# Reading a Nanobody Interface with a DUF3224 Protein

The starting design is a 120-residue nanobody that sits across the strands and neighbouring loops of its target, a DUF3224 domain-containing protein from Actinomycetota. Every structure and binding effect described here is computed rather than measured.

Target: MGSGTMTTLEWQETTWDGRPAADVAAPKMTVAADTATVAGEIEGEVADRWLMTYAADGTARFVGLSTVTGTVAGRTGTFVLRHTGRYDAEGLHTDFTVVAGSGTGELAGIGGDGGLAHTGIEGEPTRYTFDPRFT

Starting design: QVQLQESGGGLVQPGGSLRLSCAASGSVSFIQGMGWYRQAPGKQREQVATIYRNGATKYADSVKGRFTISRDNAKNTVYLQMNSLKPEDTAVYYCNAVVWRGPNRFEDSWGQGTQVTVSS

The two are predicted to dock like this:
Amino acid sequence: MGSGTMTTLEWQETTWDGRPAADVAAPKMTVAADTATVAGEIEGEVADRWLMTYAADGTARFVGLSTVTGTVAGRTGTFVLRHTGRYDAEGLHTDFTVVAGSGTGELAGIGGDGGLAHTGIEGEPTRYTFDPRFT
Amino acid sequence: QVQLQESGGGLVQPGGSLRLSCAASGSVSFIQGMGWYRQAPGKQREQVATIYRNGATKYADSVKGRFTISRDNAKNTVYLQMNSLKPEDTAVYYCNAVVWRGPNRFEDSWGQGTQVTVSS
């Protein structure tokens, strides 16, 4: 099991009816797209797409897919992660798994699971855990 | 957007007390934590006290036992009770909020700062 950090570079988010998400108060449903860099167990870049639902009570739930381009355990290629997560009073809680069959290059056959978390401390990055499996 | 308004700073003698307030407005439902930082002239800004959405708190070692952070959720306001003040506590005190913005994003909002001066 390994870990690392994720740093978001660009973020765009709109409601399902096309308004900028920042202009609409919860409750709302949005789509978001972002890019990020990852370091640690994974060295590379991600491109993410999210479907979000925000509740008026300050909670949210979301699903997403990530395309990862980079290196894991010395193997270079691409793969896809599928995410399920929520935000609540305890903070960010996200699990992900590698989409079976998505690996390319030296990452063909990659599997595994992990998650995202953030401490809530000013200036600290989002952290991930990842337990890759190779076949 | 989250806006933060500090109040309660001022001039006080050593050993005295002050209570700082920070009221949050705007998109407050996704605040993960709020707290106080301070910056003395020529020094880096340092964390003083933080209260998280789940109620946990964190204090700098230099203020433990003297300062208490608390929160009134109905008013979206945090308070810093500052007792046994020392000249070394002289600084501009800034309110900060860490706001969740997405599955891999947290952002900071900062207040304008309020001056606390401890001198005889």
């Amino acid at each position: 099991m390994g870990s690392g950090t994720m740093t978001t570079l660009e973020w765009q988010e709109t409601t399902w009816d096309g308004r900028p998400a920042a202009d609409v108060a919860a409750p709302k449903m949005t789509v978001a797209a972002d890019t990020a860099t990852v370091a640690g167990e994974i060295e590379g870049e991600v491109a993410d797409r999210w479907l979000m639902t925000y509740a008026a009570d300050g909670t949210a739930r979301f699903v997403g897919l990530s395309t990862v381009t980079g290196t894991v355990a010395g193997r270079t290629g691409t793969f896809v992660l599928r995410h399920t997560g929520r935000y609540d009073a305890e903070g960010l809680h996200t699990d992900f798994t590698v989409v079976a069959g998505s690996g390319t290059g030296e990452l063909a056959g990659i599997g595994g699971d992990g998650g995202l978390a953030h401490t809530g401390i000013e200036g600290e990055p989002t952290r991930y855990t990842f337990d890759p499996r190779f076949t | 957007q989250v806006q933060l308004q500090e109040s309660g700073g001022g001039l006080v003698q050593p050993g005295g007390s002050l209570r700082l307030s920070c009221a949050a407005s705007g998109s407050v439902s996704f605040i993960q934590g709020m707290g106080w930082y301070r910056q003395a002239p020529g020094k880096q800004r340092e964390q003083v006290a933080t209260i998280y959405r789940n109620g946990a708190t964190k204090y700098a070692d230099s203020v433990k036992g003297r300062f208490t952070i608390s929160r009134d959720n109905a008013k979206n306001t945090v308070y810093l009770q500052m007792n046994s003040l020392k000249p070394e506590d002289t600084a501009v005190y800034y309110c900060n909020a860490v706001v969740w913005r997405g599955p891999n994003r947290f952002e900071d909002s900062w207040g304008q700062g309020t001056q606390v001066t401890v001198s005889s």

Numbering runs sequentially along each chain, not by an antibody scheme. The binder's CDR3 lays Trp100, Pro103 and Phe106 on a largely hydrophobic target surface that includes Trp50, Met52, Phe62, Tyr87 and Leu92. CDR1 also meets target Tyr87, CDR2 reaches the loops around Ala89 and Gly120, and the binder's framework residues Tyr37 and Trp110 rest against target Glu122. Each trial is compared with the parent, the best design so far.

## Trial 1: R53L

Does R53L confer improved recognition of the target?

Result: Yes, predicted recognition improves, and this variant becomes the parent.

In CDR2, Arg53 hydrogen-bonds to the backbone of target Gly58 and touches Ala89. Leucine gives up that bond and lies against target Ala89 and Glu90. Binder Phe30 moves toward the same loop, while binder Asn54 loses its bond to Glu90. A shorter, uncharged side chain may fit this loop more comfortably.

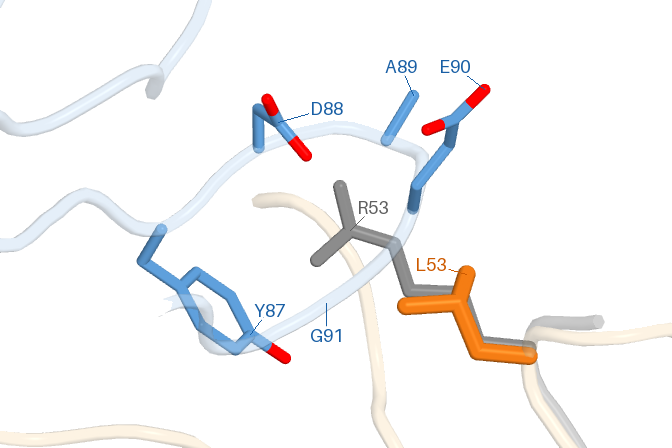
R53L near target Ala89 and Glu90, with the parent overlaid on the variant's pose, the old side chain gray, the new one orange and target residues blue. Only one of the repeated predictions is pictured each time, with dashes for its possible hydrogen bonds; the description keeps to bonds found in a majority of the models.

## Trial 2: F30L/N104G

Does F30L/N104G improve binding, or is it a liability?

Result: It is a serious predicted liability, and the parent stays.

Phe30 in CDR1 contacts target Gly58 and Tyr87 through Ala89, while Asn104 in CDR3 hydrogen-bonds to target Thr8, Asp34, Asp48 and Thr126. Both side chains shrink, but the variant cannot be placed reliably, so its contacts offer no explanation.

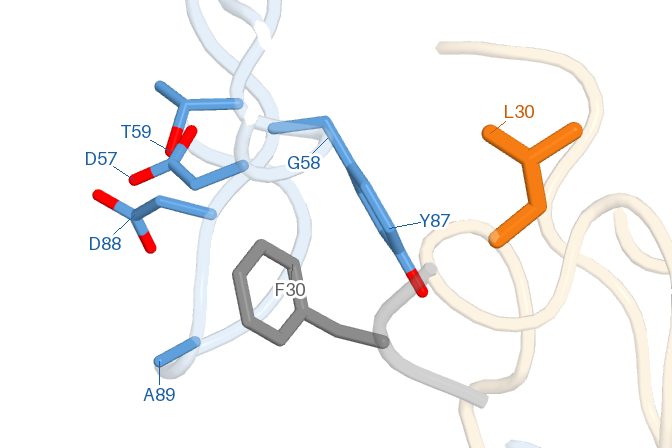
F30L overlaid on the parent's pose, near target Gly58 and Tyr87.

## Trial 3: Y52N/N104G

Should Y52N/N104G be avoided?

Result: No, it greatly boosts predicted binding, and both substitutions carry forward.

In CDR2, Tyr52 lies against target Gly120 and Ile121, whereas Asn52 only grazes Thr119. Binder Gly104 keeps just the backbone bond to target Thr126, and binder Val98 gains contact with target Ile121. Smaller residues may let the loops settle, or spare a polar group the cost of burial, but neither substitution can be credited alone.

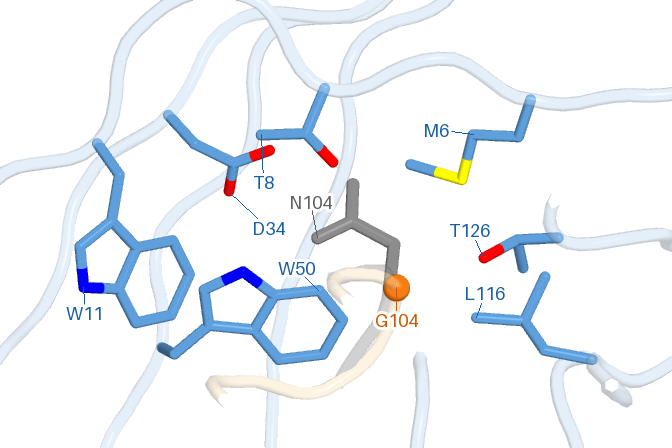
N104G amid target Met6, Thr8, Asp34 and Thr126.

## Trial 4: Q32Y/G33H

Does Q32Y/G33H confer improved recognition?

Result: No, modelled recognition worsens sharply.

Gln32 in CDR1 hydrogen-bonds to target Tyr87 and the backbone of His118, while binder Gly33 just reaches target Gly120. Two added rings may crowd this spot, although the variant's placement is too uncertain to tell.

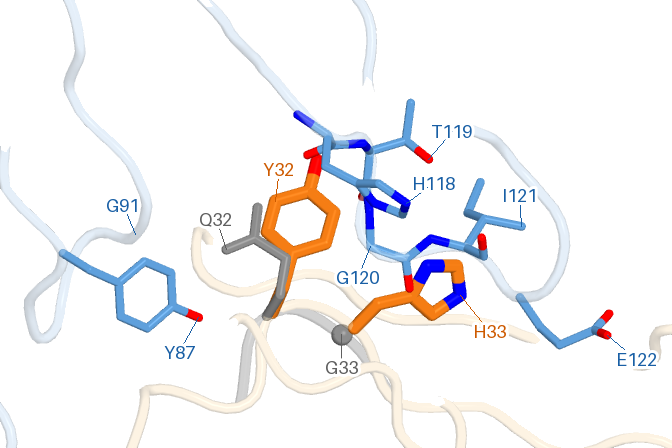
Q32Y/G33H overlaid on the parent's pose, near target Tyr87, His118 and Gly120.

## Trial 5: Q32R/F106Y

Does Q32R/F106Y help binding, or is it a liability?

Result: It is predicted to be a major liability.

The binder adopts a different pose. Its Arg32 bonds to the target backbone at Ala89 and Thr119. In CDR3, Phe106 rests on target Tyr87, Leu92 and His118, but Tyr106 instead bonds to the backbone from Gly120 to Glu122. Both positions leave target Tyr87, and the new hydrogen bonds apparently do not compensate.

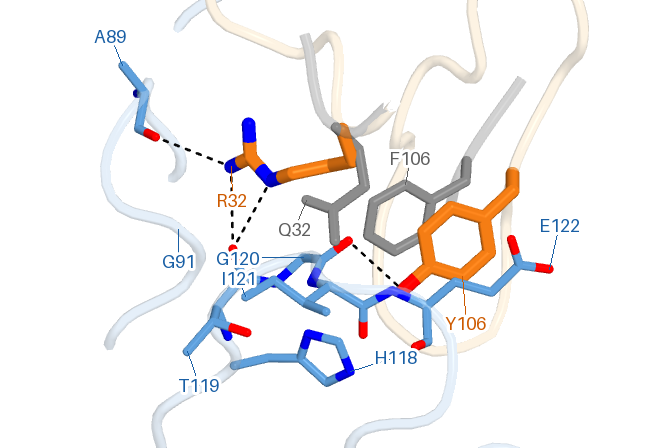
Q32R/F106Y near target Ala89 and His118 through Glu122, with the parent overlaid on the variant's pose.

## Trial 6: G102A

Should G102A be avoided?

Result: Yes, computed binding drops steeply.

Gly102 in CDR3 brushes target Trp11, and alanine makes fuller contact with it, so the contacts do not explain the loss. Glycine may allow a backbone turn that alanine strains.

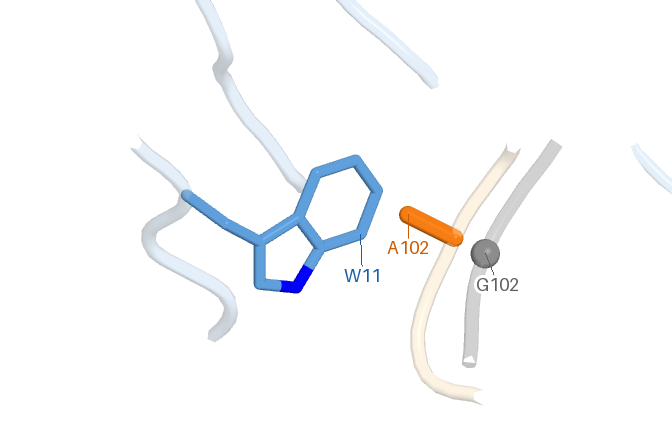
G102A beside target Trp11.

## Trial 7: I31L/F106G

Does I31L/F106G improve recognition of the target?

Result: No, predicted recognition is far worse.

Ile31 in CDR1 has only a glancing contact with target Tyr87, whereas binder Phe106 covers target Tyr87, Leu92 and His118. Removing that ring is the likelier cause, but the substitutions come together and yield no dependable pose.

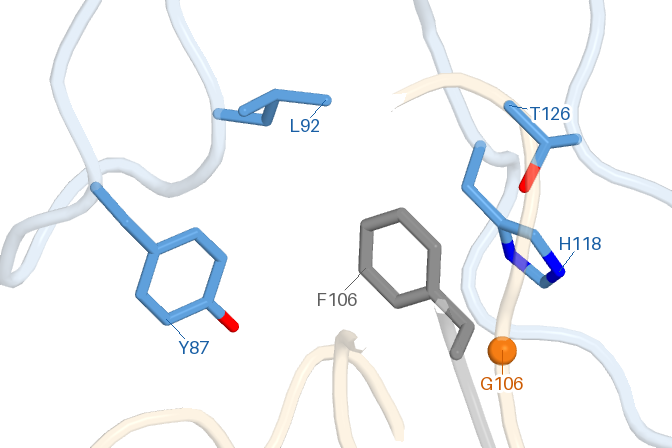
F106G overlaid on the parent's pose, near target Tyr87, Leu92 and His118.

## Trial 8: Q32N/D108K

Does Q32N/D108K improve binding, or is it a liability?

Result: It is a large liability for modelled binding.

Asp108 in CDR3 sits near the like-charged target Glu122, so lysine looks attractive. However, shortening binder Gln32 could break its bonds to target Tyr87 and His118. With the variant's position unresolved, we can neither confirm a salt bridge nor assign blame.

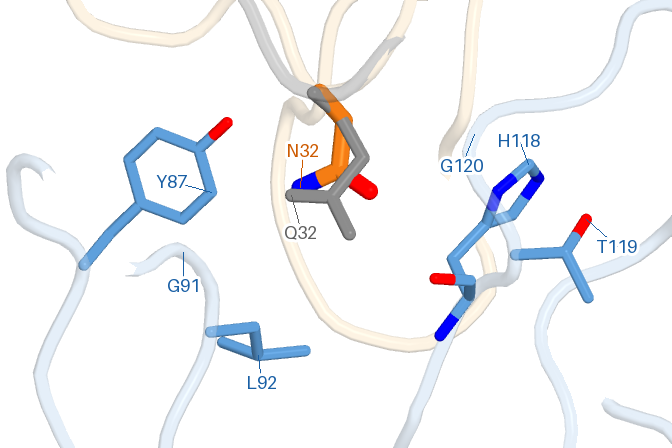
Q32N overlaid on the parent's pose, near target Tyr87 and His118.

## Trial 9: W100I

Should W100I be avoided?

Result: Yes, predicted binding falls heavily.

Trp100 in CDR3 spans target Met52, Ala60, Phe62 and Tyr87. With isoleucine alone substituted, no convincing pose emerges. Hydrophobicity seems insufficient here: this patch probably needs the broad, flat indole.

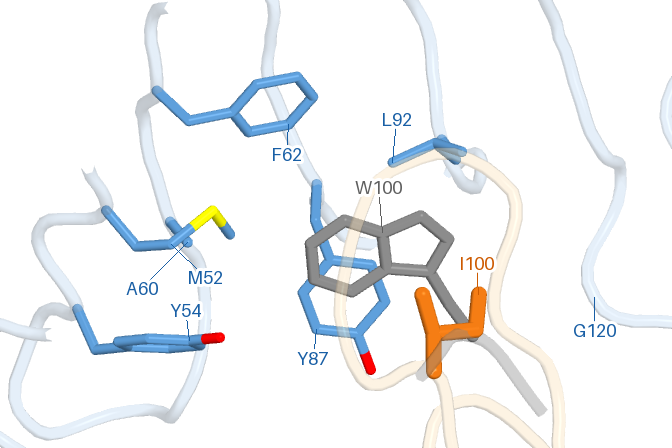
W100I among target Met52, Ala60, Phe62 and Tyr87.

## Trial 10: I31G/V98L

Does I31G/V98L confer better recognition?

Result: No, computed recognition is much poorer.

Val98 in CDR3 fits against target Gly120 and Ile121, and binder Ile31 skims target Tyr87. Leucine might crowd the target loop, or glycine might loosen CDR1. The modelled complex is too uncertain to decide.

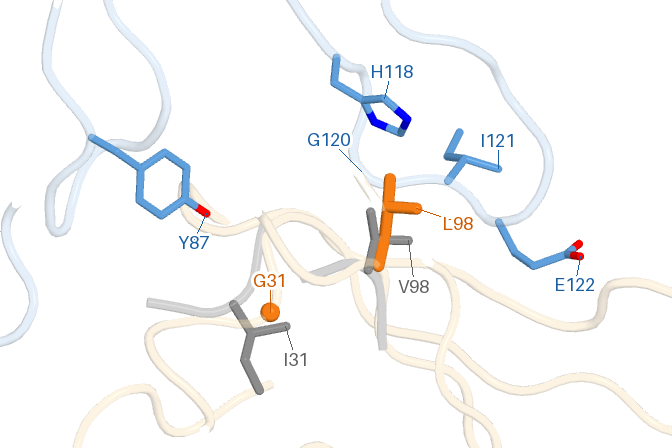
I31G/V98L overlaid on the parent's pose, near target Tyr87, Gly120 and Ile121.

## Trial 11: F30L/W100R

Does F30L/W100R aid binding, or is it a liability?

Result: It is a severe predicted liability.

The binder loses the Phe30 ring beside target Tyr87 and the Trp100 ring over Met52 and Phe62, and no trustworthy pose results. Placing arginine's charge on that hydrophobic patch is probably costly, consistent with the sensitivity seen in trial 9, though its effect is not isolated.

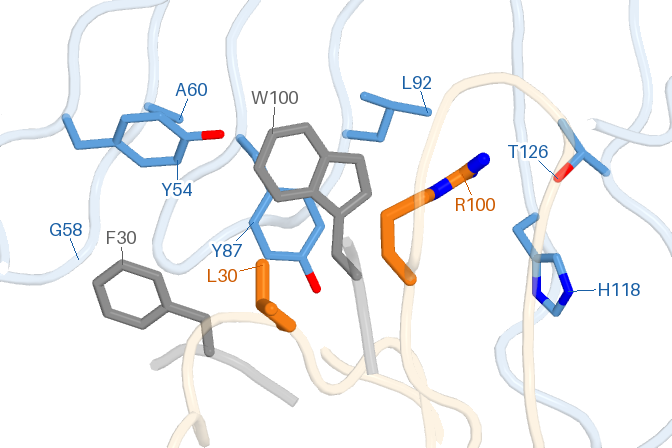
F30L/W100R overlaid on the parent's pose, near target Gly58, Ala60 and Tyr87.

## Trial 12: F30L/D108G

Should F30L/D108G be avoided?

Result: No, it boosts predicted binding, and the pair joins the parent.

Binder Leu30 keeps contact with target Gly58 and Tyr87 and adds Thr59, while giving up Asp57, Asp88, Ala89 and a backbone bond to Tyr87. Binder Gly108 removes a negative charge beside target Glu122, which gains a hydrogen bond from binder Asn96 and contact with binder Val98. Relief of repulsion is plausible, but neither substitution is tested alone. F30L also appears in two losing pairs, so context matters.

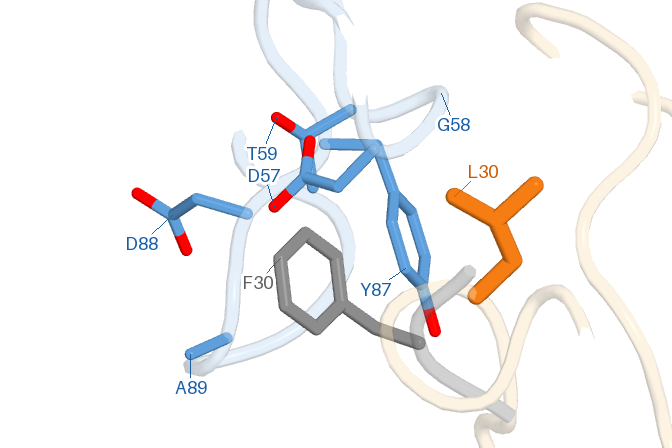
F30L beside target Gly58, Thr59 and Tyr87.

## Trial 13: F106S

Does F106S confer improved recognition?

Result: No, predicted recognition worsens.

Binder Ser106 leaves target Tyr87 and Leu92 and scarcely reaches His118. Binder Gln32 also loses its side-chain bonds to Tyr87 and His118. New backbone bonds elsewhere apparently cannot replace the ring's nonpolar packing.

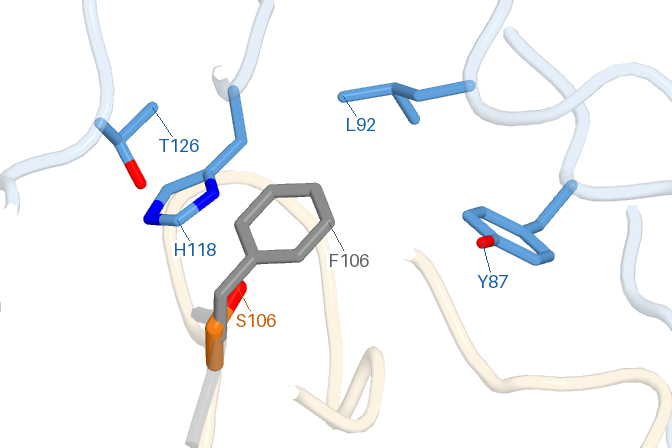
F106S near target Tyr87, Leu92 and His118.

## Trial 14: L30H

Does L30H improve binding, or is it a liability?

Result: Neither; it is predicted to be about neutral, and the parent keeps leucine.

Binder His30 retains target Tyr87, trades Thr59 for Tyr54 and hydrogen-bonds to the Gly58 backbone. This position seems to accept either a polar ring or an aliphatic side chain.

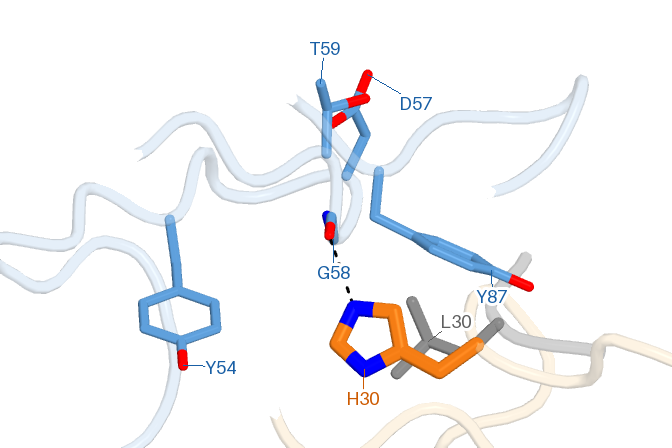
L30H near target Tyr54, Gly58 and Tyr87.

## Trial 15: V98Y

Should V98Y be avoided?

Result: Yes, expected binding drops sharply.

Binder Tyr98 keeps valine's contacts with target Gly120 through Glu122 and adds His118, and backbone bonds appear elsewhere. Yet binder Gln32 loses its packing against target Tyr87 and its bond to His118. The bulky ring may disturb its neighbours, so added contact need not mean a better fit.

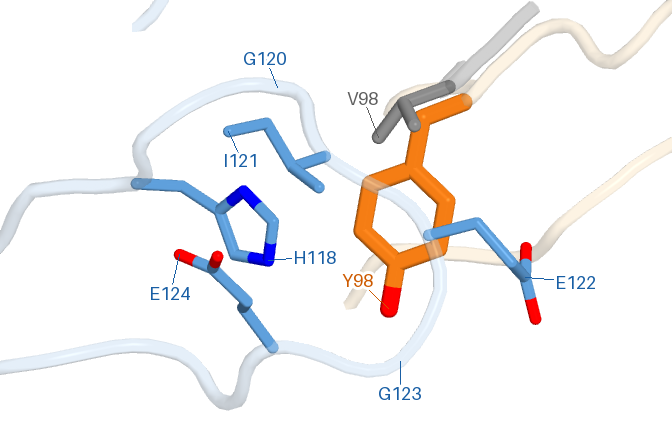
V98Y beside target His118, Gly120, Ile121 and Glu122.

## Trial 16: W100Y/F106V

Does W100Y/F106V improve recognition of the target?

Result: No, modelled recognition deteriorates greatly.

Binder Tyr100 reaches target Tyr87, Gly91 and Leu92 but loses Met52, Ala60 and Phe62. Binder Val106 retains only target His118. Together, the smaller side chains probably cover too little of the hydrophobic surface.

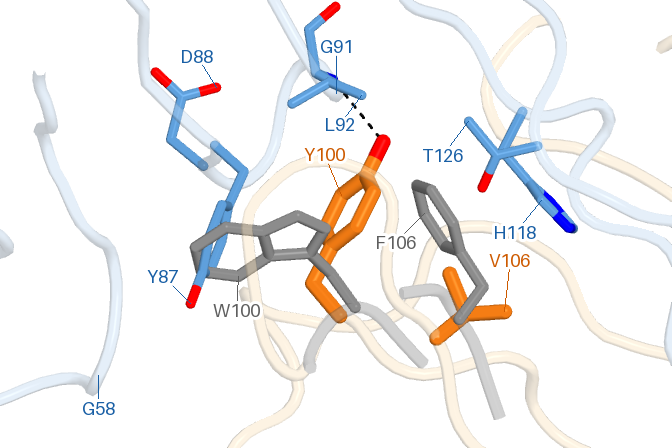
W100Y/F106V near target Tyr87, Gly91, Leu92 and His118.

## Trial 17: P103L/G108N

Does P103L/G108N improve binding, or is it a liability?

Result: It is a major predicted liability, and the parent stands.

Pro103 in CDR3 nestles among target Trp11, Trp50, Met52 and Phe62. Leucine keeps the tryptophans and gains Leu92 and a backbone bond to Thr8, but loses Met52 and Phe62 as the pose shifts. Binder Asn108, like glycine, hardly meets target Glu122. Losing proline's shape and rigidity is the likelier cause, though unproven.

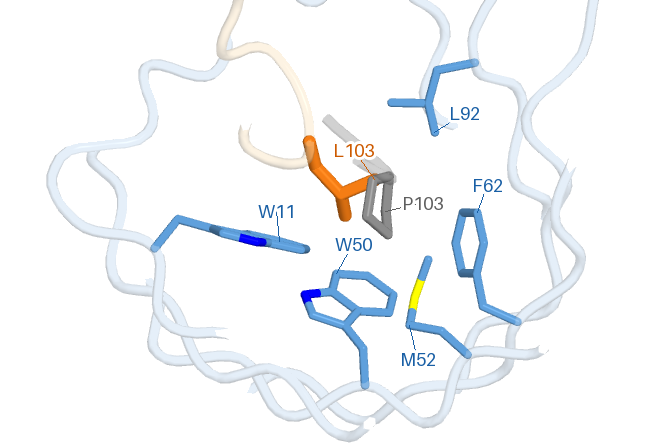
P103L among target Trp11, Trp50, Met52, Phe62 and Leu92.

## The design and its target

The best design comes from trial 12. It carries F30L/Y52N/R53L/N104G/D108G, has a confidently modelled interface and is predicted to bind far better than the start.

Final design: QVQLQESGGGLVQPGGSLRLSCAASGSVSLIQGMGWYRQAPGKQREQVATINLNGATKYADSVKGRFTISRDNAKNTVYLQMNSLKPEDTAVYYCNAVVWRGPGRFEGSWGQGTQVTVSS

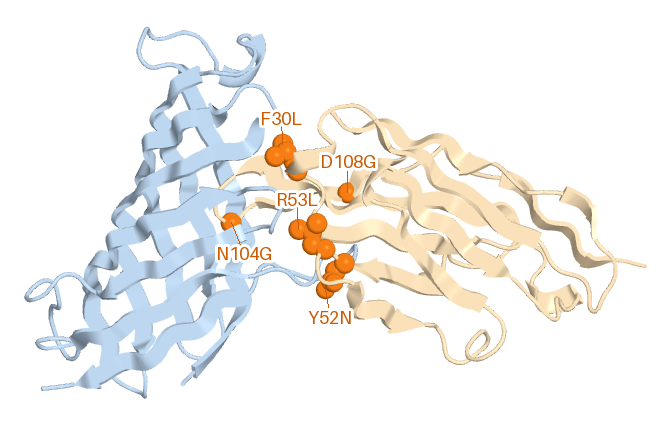
The final complex, with the target pale blue, the binder pale orange and side chains that differ from the start as orange spheres.

What does this target want from a binder? The predictions favor a CDR3 that covers its hydrophobic strands, with a broad Trp100, a compact Pro103 and a nonpolar aromatic Phe106, and with glycine kept at 102. They also favor keeping binder Gln32 to bridge target Tyr87 and His118, and a modest Val98 against the target's Gly120 loop. The evidence for binder positions 32 and 103 comes only from paired substitutions.

Around that core, the predictions favor smaller, uncharged binder residues: Leu53, Asn52 together with Gly104, and Leu30 together with Gly108, which removes an acid beside target Glu122. Histidine serves about as well as leucine at 30. They disfavor shrinking the binder's aromatics at 100 and 106, adding bulk at 98 or 102, and trading hydrophobic coverage for extra hydrogen bonds.